User: How does this starting antibody Fv sit on its target, a recombinase family protein from Bacillaceae?

Target: MENQEIRAAIYCRTTANNYINLYDQQQKLKKYTNKMGITQIEIFQDMVNSQSFKNRPALNQLLQLTYEKQFDVVIIDSLSRISRYVKECEKICNELYKNNVTLIVHDLICGGSLYE

Starting design: VH: QVQLPESGPRLVKPSETLSLTCSVSGESISIETNAWTWIRQHPGKGLEWIGNIYASGRTFYSPSLKTRLTISIDTSKNQFYLRLNSATAADTAVYYCARLDLDFDKSTKRYHRDAVWGQGTTVTVSS VL: DIVMTQSPLSLPVTPGEPASISCRSSQSLSSVNGQYGVDWYLQKPGQSPQLLIYLGSNRFSGVPDRFSGSGSGTYFTLKISRVEAEDVGVYYCMQSLSSPWTFGQGTKVEIK

Predicted complex (target, then binder):
């Protein structure tokens, strides 16, 4: 029977050399996606300071793949993982929305805040 | 059928602690996405958010009440609590507990909010 | 703190006619997936508040389709296409995607 399989991308970002934080993000978001029954998952991660869009190669790759309709859902901890600049976050959220890519912000559902 | 009866003393003397209990029935208080919330309404006035707590123990407090306020949760009793120290007459209000859920619904691919409110309890702070 | 300002504060209505209530935020509200963090509640006389519209425009389960929400940025509207007598009470908007959560002052809807 036709089960619509949701294709999910998990995006994680931390400062350089903070491997524990990156691992914790991955495990938390994987646990959440497993709880939702999502089995098609690809993980994108950056270890950089969040200064501009250009310093995050995994995010750039993810956004290109969403434009190419490769994912139905993007899952992140908070919008601050995308950018510390609210205007840039809004642009990226609008692009995802226009491409019918759903953004799940995990901290929103457990912490009551869209930004950290 | 989630129900959230509020309980506690209805008369509190000035300088004493206002203490209320919200008893949750019909679901577990351990559900991660629920913001277990206190809201009050002063006589003839609008609604004021006091604060909330999540099953994780994470709390958020109104800045105007923060220094006097503690919200806590007891998962074994399926209850959460409000303590407001150093009560004054300005704390006289109807106090509501509420469960405010925010979760992602996979079938619609949208965020969904649910809300259940208690019936409210009037607390008067007076000598 | 985000201040939510409702207008009007008092709204006398005739049953069968439309009604509109607005809510302005002191700063632009964030959205996710096209959903804005504004909820609408109705407090009927002698009752607890009940949810009508969540996240800008989403009708809560069991709420009649005469209620609709819309808006973006700093300006949000609740509309009742044909007011019924049971719709009287005080309507509140609330923003809840930013701490502290804040309510508008309320709009008292009453039969004229």
């Amino acid at each position: 029977m036709e089960n619509q399989e949701i294709r999910a991308a998990i995006y994680c970002r931390t400062t350089a050399n903070n491997y524990i934080n990156l691992y914790d993000q991955q495990q938390k978001l994987k646990k959440y996606t497993n709880k939702m029954g999502i089995t098609q998952i690809e993980i994108f991660q950056d270890m950089v300071n969040s200064q501009s869009f250009k310093n995050r190669p995994a995010l750039n790759q993810l956004l290109q793949l969403t434009y190419e309709k490769q994912f139905d859902v993007v899952i992140i901890d908070s919008l601050s993982r995308i950018s510390r600049y609210v205007k840039e976050c809004e642009k990226i959220c609008n692009e995802l929305y226009k491409n019918n890519v759903t953004l799940i912000v995990h901290d929103l559902i457990c912490g009551g805040s869209l930004y950290e | 059928q989630v129900q959230l009866p509020e309980s506690g003393p209805r008369l509190v003397k000035p300088s004493e602690t206002l203490s209320l209990t919200c008893s949750v029935s019909g679901e577990s208080i351990s559900i991660e996405t629920n913001a277990w919330t206190w809201i009050r309404q002063h006589p003839g006035k609008g609604l004021e958010w006091i604060g909330n707590i999540y099953a994780s123990g994470r709390t958020f407090y109104s800045p105007s009440l923060k220094t006097r306020l503690t919200i806590s949760i007891d998962t074994s009793k399926n209850q959460f609590y409000l303590r407001l120290n150093s009560a004054t007459a300005a704390d006289t209000a109807v106090y509501y507990c509420a469960r405010l859920d925010l979760d992602f619904d996979k079938s619609t691919k949208r965020y969904h909010r649910d809300a259940v409110w208690g019936q409210g309890t009037t607390v008067t702070v007076s000598s | 703190d985000i201040v939510m300002t409702q207008s009007p504060l008092s709204l006398p209505v005739t049953p069968g006619e439309p009604a509109s209530i607005s809510c302005r935020s002191s700063q632009s509200l964030s959205s996710v997936n096209g959903q804005y963090g504004v909820d609408w509640y109705l407090q009927k006389p002698g009752q607890s508040p009940q949810l009508l519209i969540y996240l800008g425009s989403n009708r809560f389960s069991g709420v009649p389709d005469r209620f609709s929400g819309s808006g973006s940025g700093t300006y949000f509207t609740l509309k009742i296409s044909r007011v019924e007598a049971e719709d009287v009470g005080v309507y509140y908007c609330m923003q809840s995607l930013s701490s502290p959560w804040t309510f508008g002052q309320g709009t008292k809807v009453e039969i004229k």

Model: Numbering is sequential along each chain; H: and L: mark the heavy and light chains, and target residues have no prefix. In CDR-H3, H:Y111 hydrogen-bonds to the strand backbone at L103 and V105, while H:L102 rests against L108. CDR-H2 covers C110 through G112, and CDR-L1 reaches T102, L103 and L114. All structures and outcomes here are computed, with no experiments behind them.

User: What does the first step, H:R58K, do?

Model: It is predicted to be tolerated, with no real gain. Lysine keeps arginine's charge and its contact with G111. The template, meaning the best design so far, stays unchanged.

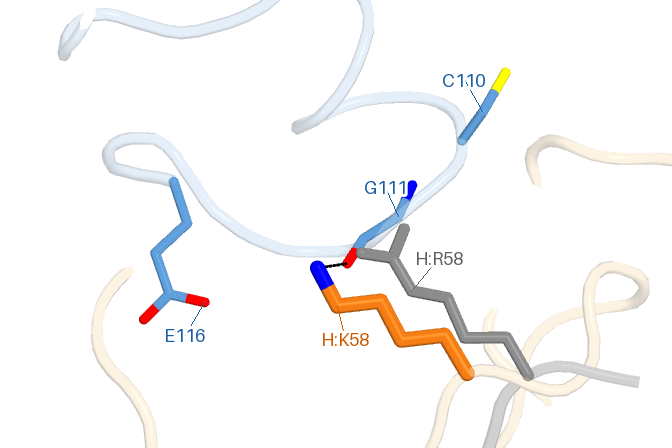
H:R58K is shown near C110, G111 and E116, with the old side chain gray, the new one orange and target residues blue. Here and below, any dashes link polar atoms that lie close in one sampled model; the text follows the consensus of the predictions, so the two can differ.

User: And H:E32Y/H:F60A/H:Y111W/L:N33I?

Model: This set is expected to reduce affinity sharply. It removes the acid paired with K35, a ring against G111, and two side chains at the target strand. No reliable binding mode emerges, and no single replacement can be blamed.

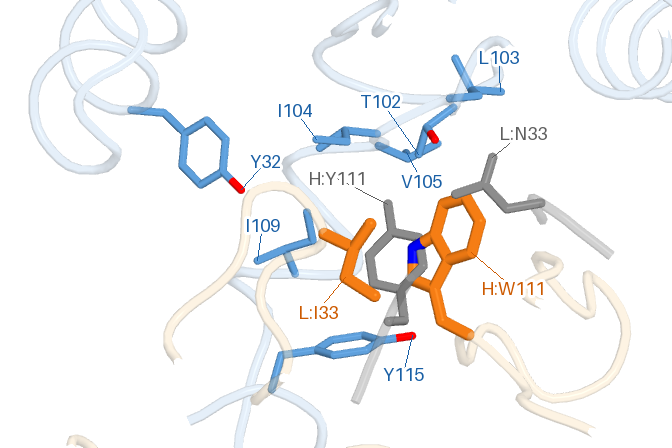
H:Y111W and L:N33I appear beside T102 through V105.

User: What about H:Y54W/H:L102Q/H:F104S/H:Y111K?

Model: It is far inferior by the score. Polar side chains replace those covering I104, L108 and I109. Lost hydrophobic packing is a plausible cause, but the complex is too uncertain to tell.

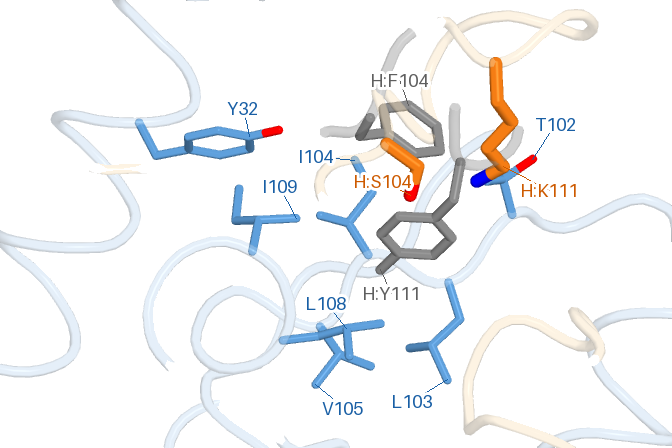
H:Y111K and H:F104S are overlaid on the template's pose near I104, L108 and I109.

User: What happens with H:L102N alone?

Model: It is predicted to be damaging. Leucine lies against L108, whereas asparagine only grazes L108 and I109, and L:L97 also loses L108. A polar amide seems poorly suited to this oily patch.

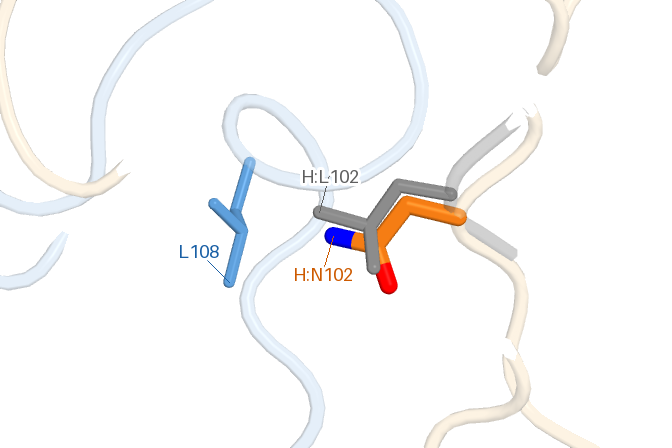
H:L102N is drawn with L108.

User: And H:L102D?

Model: Expected affinity falls steeply, and the antibody has no dependable placement. Putting a charge where leucine meets L108 probably carries a heavy cost in shedding water.

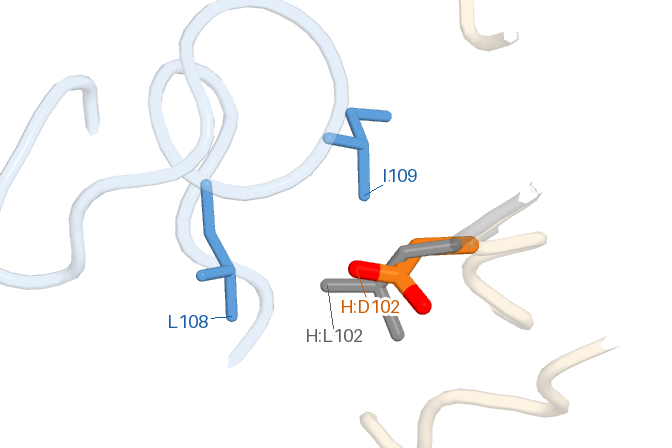
H:L102D is superimposed on the template's pose beside L108 and I109.

User: How does H:Y54W/H:R58F/H:L102V/L:S31I fare?

Model: It is predicted to be very damaging. Two residues over G111 change, the leucine at L108 shortens, and a serine without a stable contact becomes hydrophobic. The resulting arrangement is too doubtful to separate their effects.

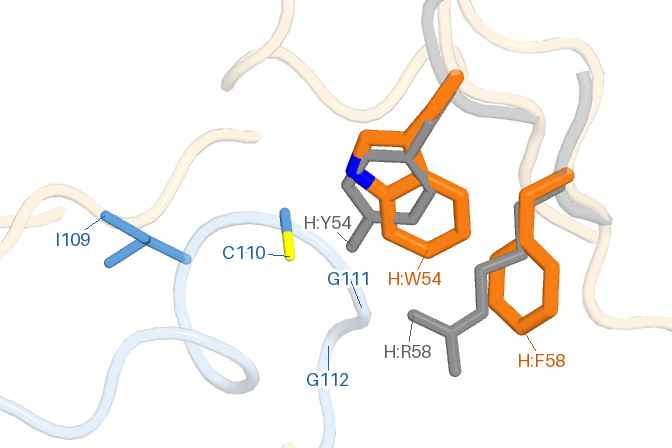
H:Y54W and H:R58F are laid onto the template's pose near I109 through G112.

User: What of H:Y54L/H:D103S/H:K106H/L:S30L?

Model: By the score, it is greatly inferior. It replaces the tyrosine bonded to G112, the lysine bonded to M36, and two residues with marginal contacts. The new contacts cannot be trusted, so the cause stays open.

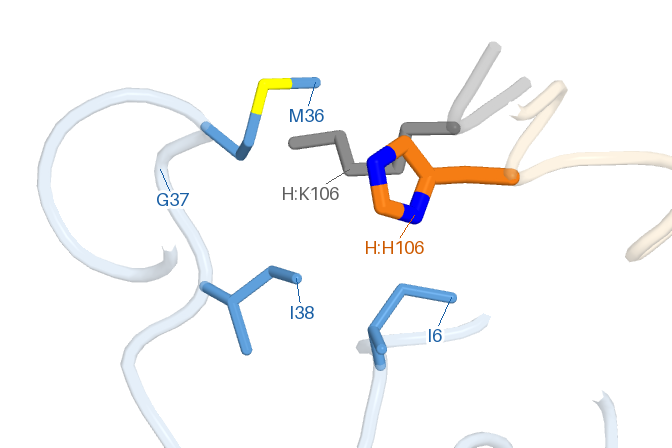
H:K106H appears with I6, M36 and I38.

User: And H:Y54N by itself?

Model: It is expected to enhance affinity greatly and becomes the template. Tyrosine's packing and its bond to G112 give way to a hydrogen bond with the C110 backbone. Meanwhile, H:N52 bonds to G111, H:T33 meets Y32, and H:E32 gains a salt bridge with K31. The smaller residue may let its neighbors settle closer.

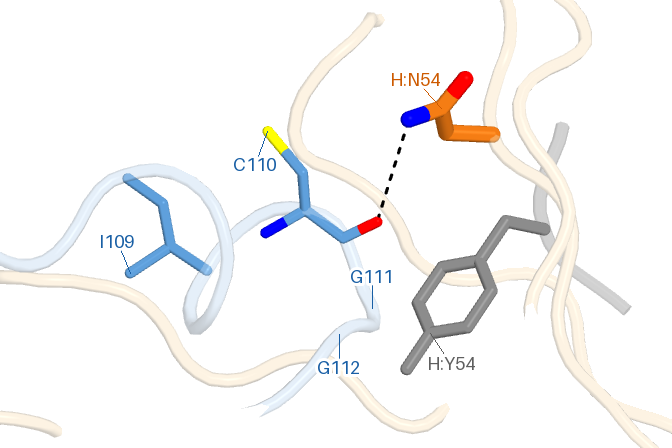
H:Y54N is shown against I109 through G112.

User: What does H:I31K/H:L102F/H:K106N/L:N33M do?

Model: It should reduce affinity severely, according to the prediction. H:I31 has no consistent partner, but the other replacements alter residues touching L108, M36 and L103. Without a credible complex, contacts cannot explain the drop.

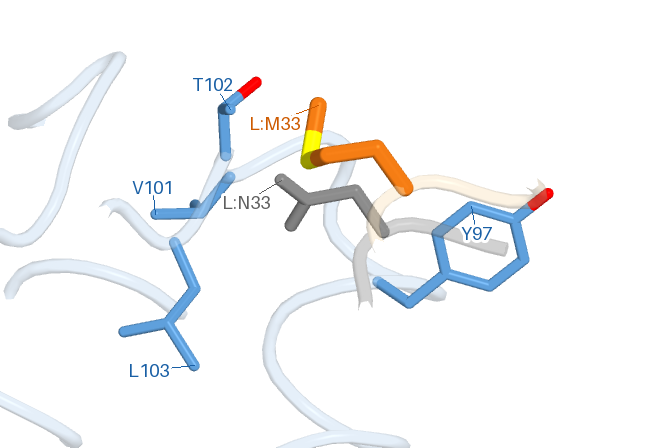
L:N33M is overlaid on the template's pose near Y97, T102 and L103.

User: How about H:R58K/H:F104V/H:K106L/L:N33Q?

Model: This step is predicted to be advantageous, and all four replacements enter the template. H:L106 gives up lysine's bond to M36 but adds I38 to its contacts with I6 and M36, a plausible hydrophobic match. H:V104 retains I104 while releasing T102, L:Q33 preserves the L103 backbone bond, and H:K58 keeps the template's salt bridge with D107. Nearby, H:K109 gains bonds to N100. The credit belongs to the set.

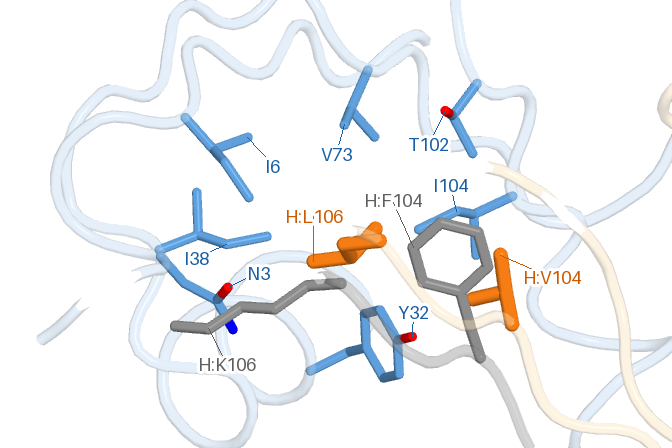
H:K106L and H:F104V are drawn with I6, I38 and I104.

User: And H:F60H?

Model: Predicted affinity is about unchanged, so the template stays. Histidine still touches G112 and exchanges phenylalanine's packing against G111 for a backbone hydrogen bond, apparently an even trade.

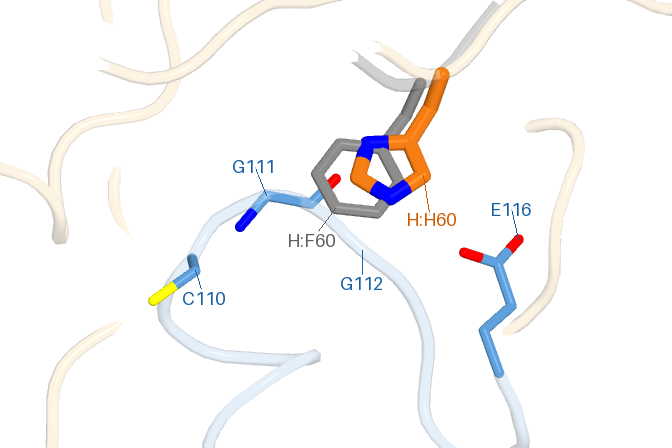
H:F60H appears beside G111 and G112.

User: What comes of H:N54Y/H:A55S/H:F60H/L:G37L?

Model: It is superior by the score and becomes the template. L:L37 reaches L108, where glycine offers no side chain. H:Y54 again covers C110 through G112, H:H60 and H:K58 bond to the G111 backbone, and H:L102 adds I109, although the D107 salt bridge disappears. H:S55 makes no lasting contact. Tyrosine's value may depend on its neighbors, or the other replacements may outweigh its cost.

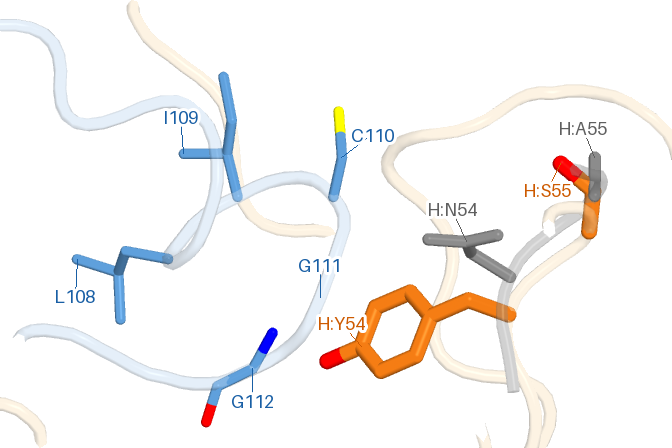
H:N54Y and H:A55S are shown near L108 through G112.

User: And H:H60F/H:V104F/L:V32I/L:Q33N?

Model: A large reduction in affinity is expected. The template's L:Q33 bonds to the backbones of C93, V101 and L103, while the shorter asparagine keeps only the L103 bond. L:I32 meets L79 instead of L114. Both phenylalanines add packing, but histidine's G111 bond, the H:Y54 bond to G112 and the K31 salt bridge vanish. These polar losses may outweigh the added packing.

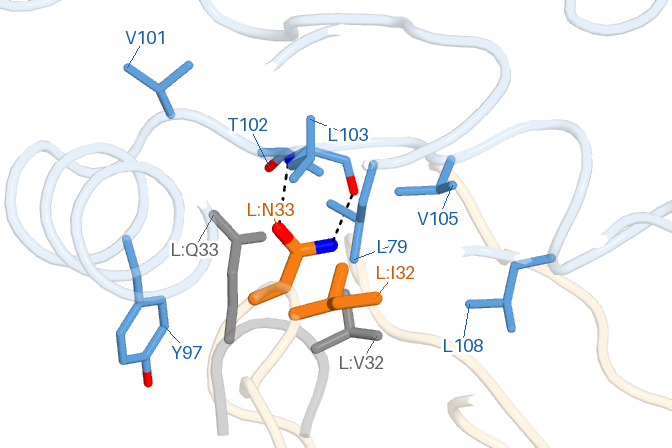
L:Q33N and L:V32I appear with L79, V101 and L103.

User: What about H:Y54Q/H:K58S/H:L102V/L:Q33I?

Model: This combination is predicted to be damaging. The antibody shifts, and L:I33 touches L114 in place of glutamine's backbone bonds, which its hydrocarbon side chain cannot make. H:S58 loses G111, and H:V102 merely brushes I109. H:Q54 bonds to C110 instead of G112, apparently without making up the difference.

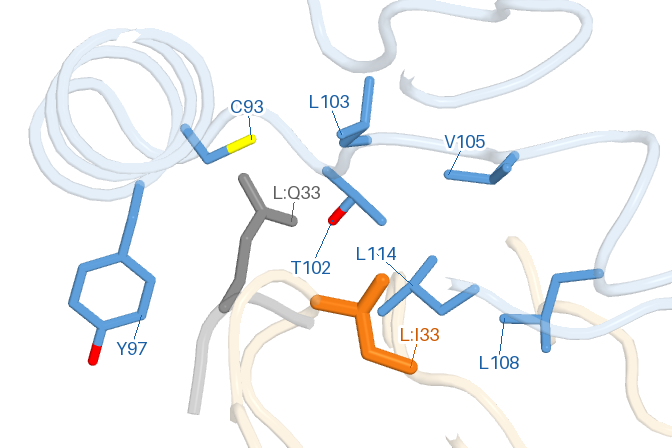
L:Q33I is drawn among C93, Y97, L103 and L114.

User: And L:L37I?

Model: It is inferior by the score. Both isomers touch L108, but H:K109 loses its backbone bond to N100, and L:Q33 its bond to C93. Branching nearer the main chain may nudge the surrounding loops.

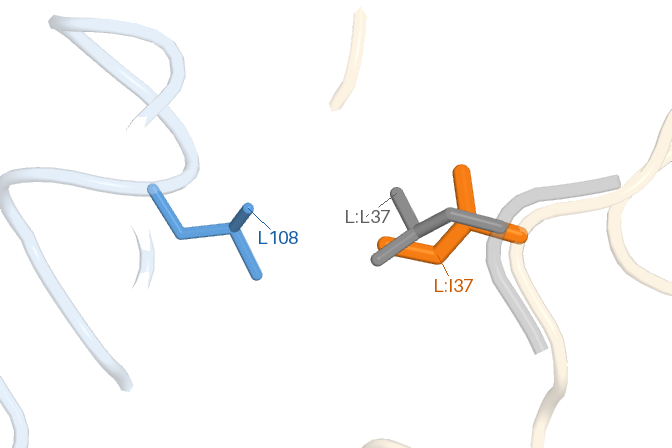
L:L37I is shown beside L108.

User: Which design comes out best overall?

Model: The template carrying H:A55S/H:R58K/H:F60H/H:F104V/H:K106L/L:N33Q/L:G37L, which has a confidently modelled interface and is far superior to the start by the score.

Final design: VH: QVQLPESGPRLVKPSETLSLTCSVSGESISIETNAWTWIRQHPGKGLEWIGNIYSSGKTHYSPSLKTRLTISIDTSKNQFYLRLNSATAADTAVYYCARLDLDVDLSTKRYHRDAVWGQGTTVTVSS VL: DIVMTQSPLSLPVTPGEPASISCRSSQSLSSVQGQYLVDWYLQKPGQSPQLLIYLGSNRFSGVPDRFSGSGSGTYFTLKISRVEAEDVGVYYCMQSLSSPWTFGQGTKVEIK

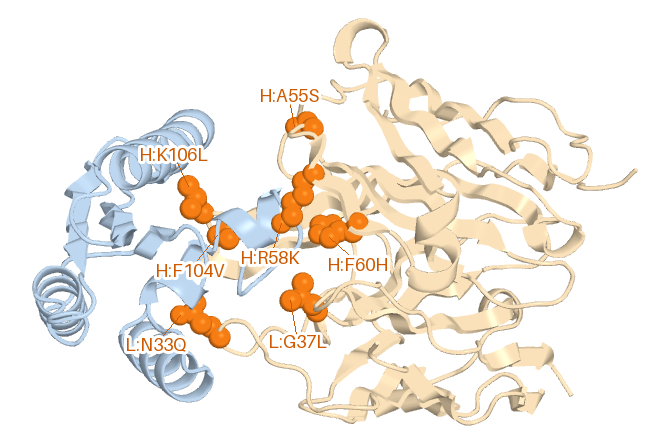
The final complex shows the target pale blue and the binder pale orange, with side chains differing from the start as orange spheres.

User: What does this target want from a binder?

Model: The predictions favor aliphatic side chains on its hydrophobic patches and hydrogen bonds to its exposed backbone. Single replacements support H:L102 and L:L37 against L108. Support for H:V104 on I104, H:L106 near M36 and I38, and the long amide of L:Q33 comes only from combinations. H:Y111 holds the strand at L103 and V105, though it is never changed alone.

Around C110 through G112, the predictions allow more choice: H:Y54 works alongside H:K58 and H:H60, while H:N54 is strongly favored in the starting background. They argue against asparagine or aspartate at H:L102, isoleucine at L:L37 and, less certainly, shortening L:Q33 or removing its amide.